Interviewer: The target is uridine kinase, with this sequence: MSGLSDNRRVLVESVAEEFLHNSRRGRRLVAVEGASDAPAARFADDLATILGERGQHAVRVSLGDVDEATLRRDTIEPFRAGTLPGADEDAVLVVDGRRLLNDAVRGVWHFTVWTLAGDDLPHSGVNVDVDVTDEDSPKRYFYDLCKLPPSFGERRPAAS

The starting minibinder is: SEEEELYQAMKESFEKFREKYPKLPLEAALKLFKRLFRRVLRQHGYDVDIEKLGRRLREDVLSE

Computed backbone of the complex, before any changes:
Amino acid sequence: MSGLSDNRRVLVESVAEEFLHNSRRGRRLVAVEGASDAPAARFADDLATILGERGQHAVRVSLGDVDEATLRRDTIEPFRAGTLPGADEDAVLVVDGRRLLNDAVRGVWHFTVWTLAGDDLPHSGVNVDVDVTDEDSPKRYFYDLCKLPPSFGERRPAAS
Amino acid sequence: SEEEELYQAMKESFEKFREKYPKLPLEAALKLFKRLFRRVLRQHGYDVDIEKLGRRLREDVLSE
């Protein structure tokens, strides 16, 4: 897809890589929601495109404001069953919409993204919050506000 | 102490968070901030009793 700025492409690739690192096989479900519908939809479009460039079969579905029952019946269940168009064995479903992150459905997603701009609130329950105030140079949210003490930054955490 | 250094960093970060969202009531701000801060710690390999730290933070803010 032509038109992605270099900075936006780097950020979207970083998000795609994080998702793929933890979810390499199977029918995987990704939700993108945000404080505003249009930036979330644009981010979901770009994520699906980048996943395709990385060899994934991305199934892109854009929802408006649908209730849980409709979301499950018309999108989640058919995708999981392989009856949604394009729902191959290792396909990745990329969905944008509203009410995707409620407690009732939050557990269905393998990966979740929240987009925010300006004074919008972040979402603490997603894998990635993305600040899209500058759409050409989006950033992962919260790193600028939170600095760990030097002693935490000097150590190799228990993971090493 | 390491725990005290962490708490002071948390408190400073919370003060900046409050400045960014000044209309958010204290309890809503604490709930959101605790979860975001815990997420950062987990990304660095740490899992702390965030509810204990959050209660301390709340008490300090209310006692000022």

Designer: All structures and binding effects here are computed, and would need experiments to confirm them.

Interviewer: The first step is R to G at position 35, in the binder's second helix. What happens?

Designer: It is predicted to improve binding, so G35 enters the baseline. R35 rests against target S124, which glycine only grazes. That reduced contact doesn't explain the gain.

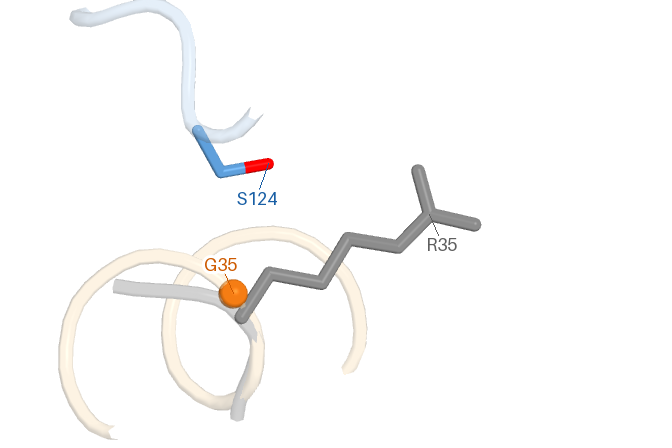
R to G at position 35 beside target S124, with the old side chain gray, the new one orange and target residues blue. In every panel, a dashed line is a polar contact in that particular model; the text counts only contacts that most of the models share.

Interviewer: What about H to D at position 44, further along that helix?

Designer: The prediction is essentially unchanged, and H44 stays. Both side chains lie against target L148. Binder K20 gains a hydrogen bond to the backbone of target G118, without evident net benefit.

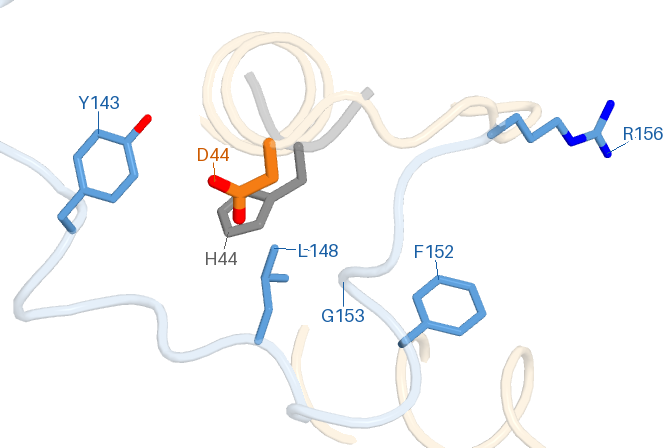
H to D at position 44, with target Y143, L148 and F152.

Interviewer: And L to P at position 41?

Designer: That is predicted to destabilize the complex. Leucine's packing against target L148 disappears, as does binder A9's against target P149. Proline lacks a backbone amide hydrogen, so it may also distort the second helix.

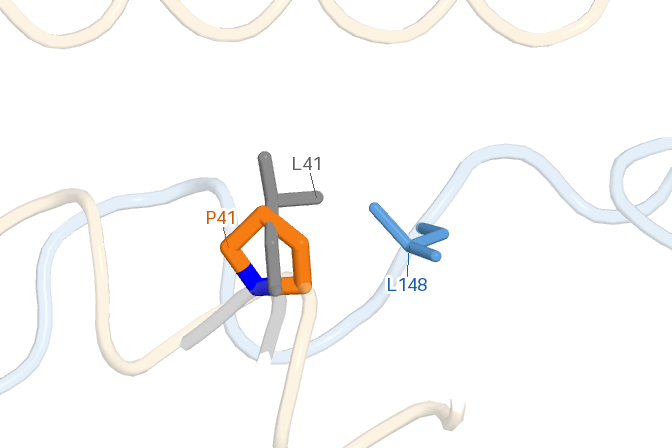
L to P at position 41, near target L148.

Interviewer: In the first helix, how does F to V at position 17 fare?

Designer: It comes out behind in the prediction. Phenylalanine brushes target Y141, F142 and L145, while valine brushes only L145. The ring may fill space or support the binder's fold more than those light contacts suggest.

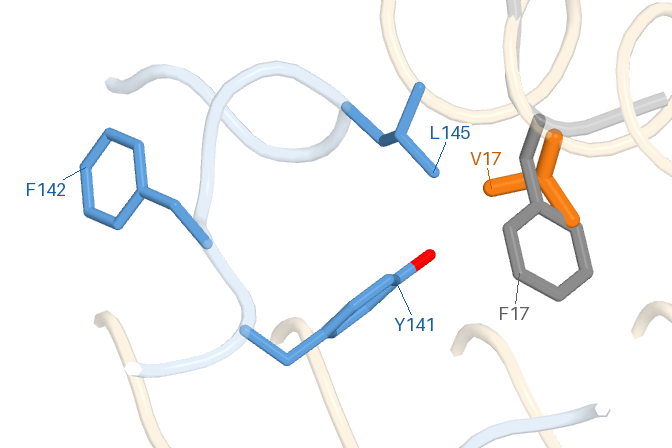
F to V at position 17, with target Y141, F142 and L145.

Interviewer: Back in the second helix, what does R to N at position 39 do?

Designer: This variant is expected to be a weaker binder. Arginine forms a salt bridge with target D129 and hydrogen bonds to the target backbone at H123 and V126. The shorter, neutral asparagine keeps only the V126 bond, and binder L36 loses contact with target S124. Both reach and charge probably matter.

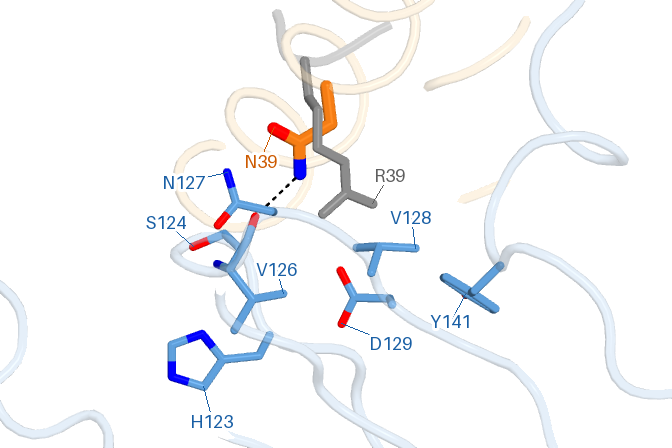
R to N at position 39, with target H123, V126 and D129.

Interviewer: And F to W at position 33, in the same helix?

Designer: It scores level with the baseline and isn't kept. The larger ring trades target F142 for Y143, while binder A9 loses contact with target P149.

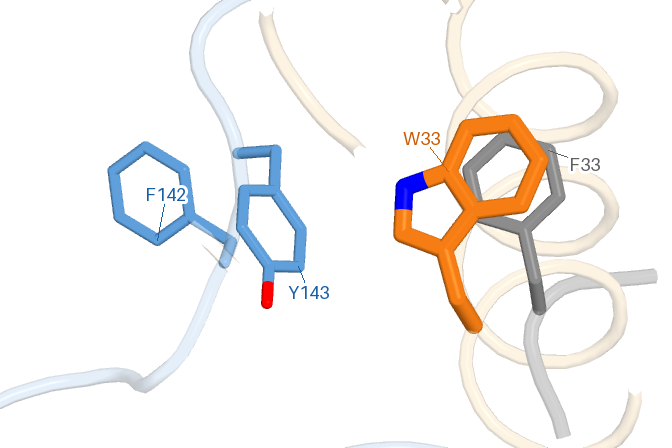
F to W at position 33, beside target F142 and Y143.

Interviewer: The next step is Y to G at position 21, in the loop after the first helix.

Designer: Predicted binding hardly changes, and Y21 stays. Tyrosine nestles against target L121 and P122 and hydrogen bonds to Y141 and the D120 backbone, whereas glycine merely skims Y141. Binder L36 also loses target P122. New packing may compensate: binder F17 and F37 meet target F142, and binder P22 meets target L121.

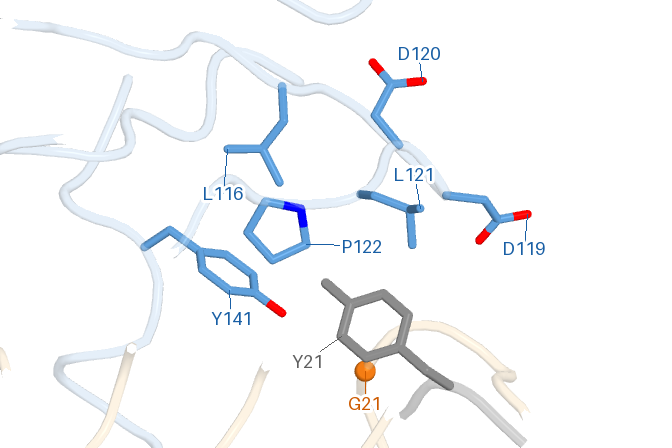
Y to G at position 21, with target D120, L121, P122 and Y141.

Interviewer: What follows from L to F at position 36, in the second helix?

Designer: It is predicted to impair binding. Leucine sits against target P122, S124 and F142. Phenylalanine loses F142 but adds H123, D129 and Y141, and binder V40 gains target L148. Wider contact need not mean a better fit, and the rigid ring may suit this spot less well.

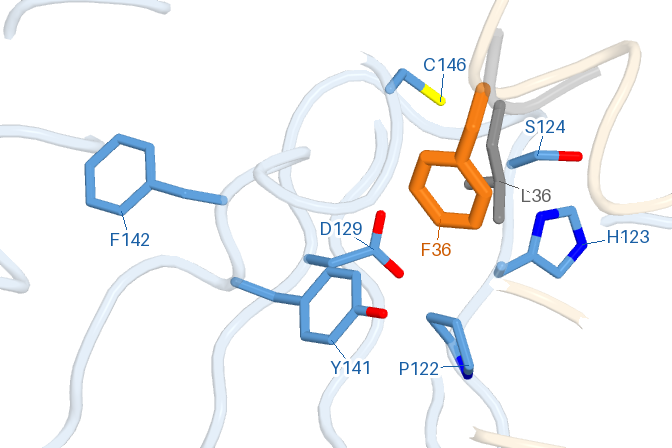
L to F at position 36, with target P122, S124, D129 and F142.

Interviewer: One turn earlier, what about L to W at position 32?

Designer: It scores far below the baseline. Leucine fits against target P122 and S124. Tryptophan may be too bulky, but the prediction cannot place this variant reliably, so its contacts and that explanation are uncertain.

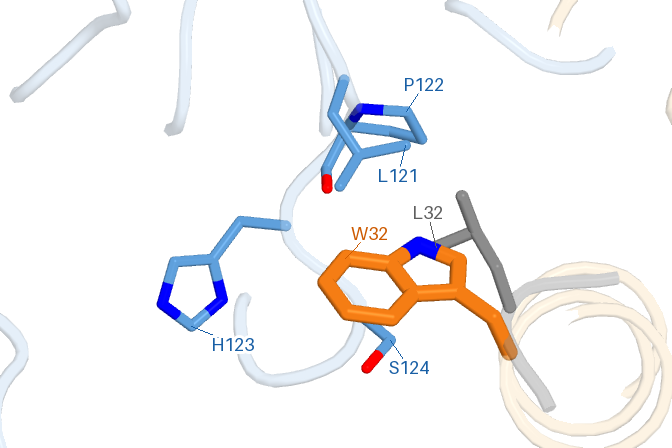
L to W at position 32, with target L121, P122 and S124.

Interviewer: How does F to I at position 17 compare?

Designer: The prediction puts it behind the baseline. Isoleucine packs against target F142, which phenylalanine only brushes. Binder V40 also gains target L148, and binder G45 and Y46 reach target R156. Those gains don't explain the loss, though valine and isoleucine both branch near the backbone, which helices tend to disfavor.

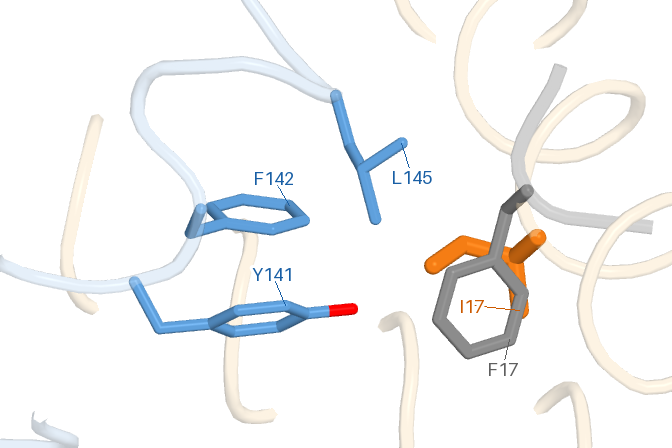
F to I at position 17, with target Y141, F142 and L145.

Interviewer: And F to H at position 33?

Designer: This substitution is predicted to stabilize the complex, and H33 joins G35 in the baseline. Packing shifts from target F142 to Y143. Binder V40 gains target L148, while binder Y21 loses its bond to the target D120 backbone. Tryptophan makes the same shift without benefit, so histidine's smaller size or polarity may be what helps.

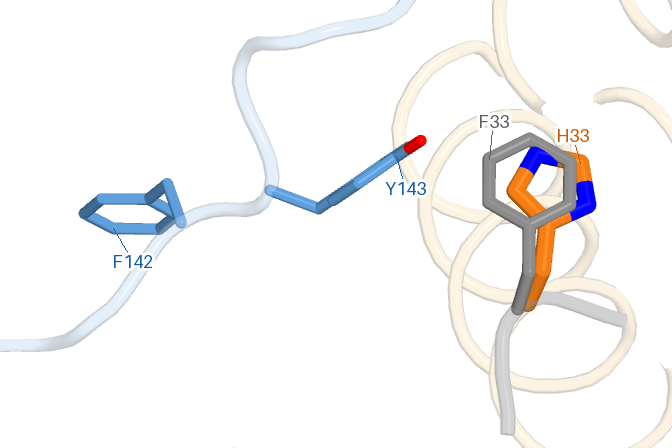
F to H at position 33, beside target F142 and Y143.

Interviewer: What does K to R at position 20, in the first helix, do?

Designer: It comes out far ahead in the prediction, and R20 is carried forward. Lysine leans on target L145, whereas arginine forms a salt bridge with target D131 and a hydrogen bond to the G118 backbone. Both are positive, so arginine's broad array of hydrogen bond donors probably makes the difference. Binder Y21 also regains its bond to target D120, and binder H33 meets target F142. Against that, binder L41 loses target L148, and binder Y46 loses a bond to the target F152 backbone.

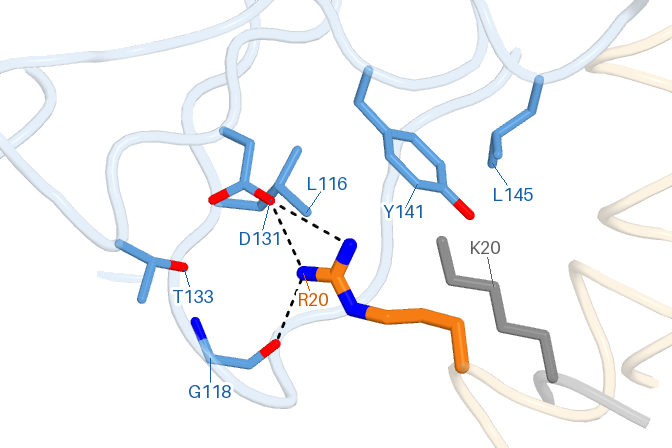
K to R at position 20, with target G118, D131 and L145.

Interviewer: Next comes L to S at position 32.

Designer: That is expected to be a much weaker binder. In this baseline, leucine covers target L121 and P122, while small, polar serine makes no lasting contact. Together with the tryptophan result, this suggests a need for a medium-sized hydrophobic side chain.

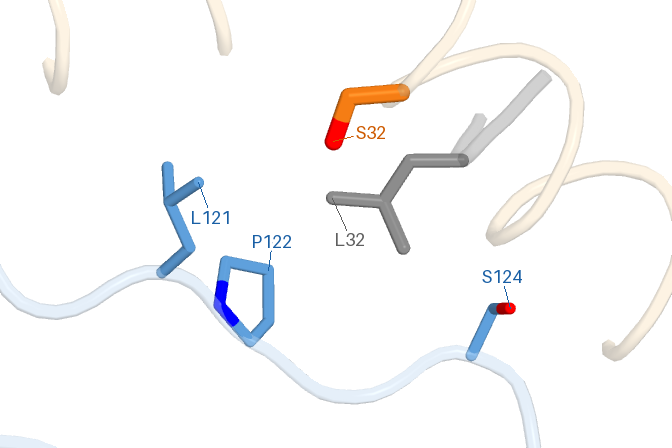
L to S at position 32, with target L121, P122 and S124.

Interviewer: In the third helix, what about L to K at position 62?

Designer: It is neutral in the prediction, so L62 stays. Neither side chain steadily engages the target, though binder L41 regains contact with target L148.

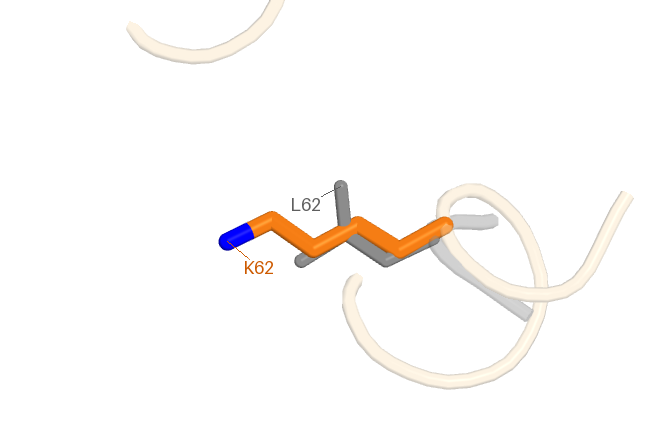
L to K at position 62, with no target residue close enough to draw.

Interviewer: And Y to M at position 46, in the loop after the second helix?

Designer: Expected binding is about the same, and the baseline stands. Tyrosine lies against target L148 and F152. Methionine keeps only F152, which may be enough nonpolar contact here. Binder Q43 loses its hydrogen bond to the target N127 backbone.

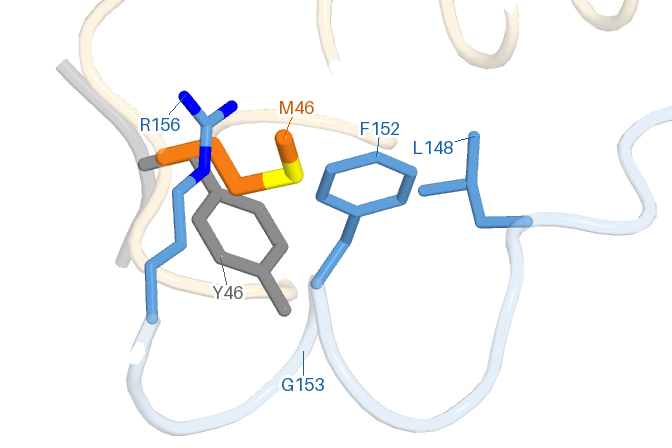
Y to M at position 46, with target L148 and F152.

Interviewer: Next door, how does G to D at position 45 fare?

Designer: It scores alongside the baseline, so glycine remains. Its backbone hydrogen bonds to target R156, which aspartate scarcely contacts despite their opposite charges. The bond from binder Q43 to target N127 is again lost.

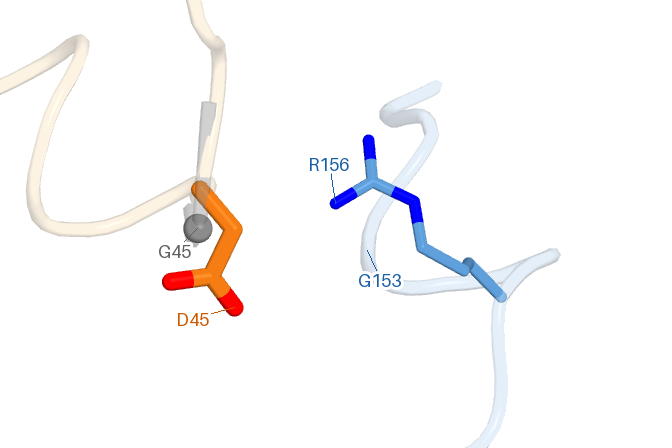
G to D at position 45, near target G153 and R156.

Interviewer: What about H to R at position 44?

Designer: Predicted binding holds steady, and H44 stays. Arginine also rests on target L148, and binder Y46 regains its bond to the target F152 backbone. Since aspartate is tolerated too, charge seems to matter little here.

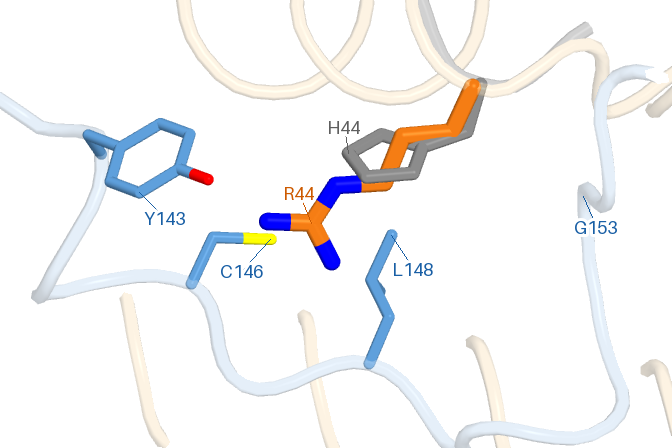
H to R at position 44, with target Y143, C146 and L148.

Interviewer: Which design is best overall?

Designer: The one combining R to G at position 35, F to H at position 33 and K to R at position 20. It is expected to be a much stronger binder than the start, and its interface is modelled with confidence.

Its sequence is: SEEEELYQAMKESFEKFRERYPKLPLEAALKLHKGLFRRVLRQHGYDVDIEKLGRRLREDVLSE

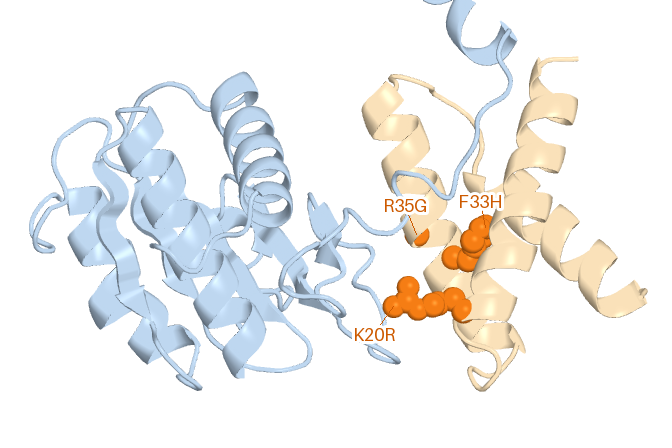
The whole final complex, with the target pale blue, the binder pale orange and side chains that differ from the start as orange spheres.

Interviewer: So what does this target want from a binder?

Designer: The predictions favor arginine at binder positions 20 and 39, reaching target D131 and D129 respectively while bonding to nearby backbone. They favor leucine at binder positions 32 and 36, against the largely nonpolar surface of target L121, P122 and F142. Among the residues tried, they also prefer F17, H33 and G35 in the binder.

Binder positions 21, 44, 45, 46 and 62 tolerate the substitutions tried. The predictions argue against tryptophan or serine at 32, phenylalanine at 36, valine or isoleucine at 17, a short neutral side chain at 39, and proline within the helix at 41.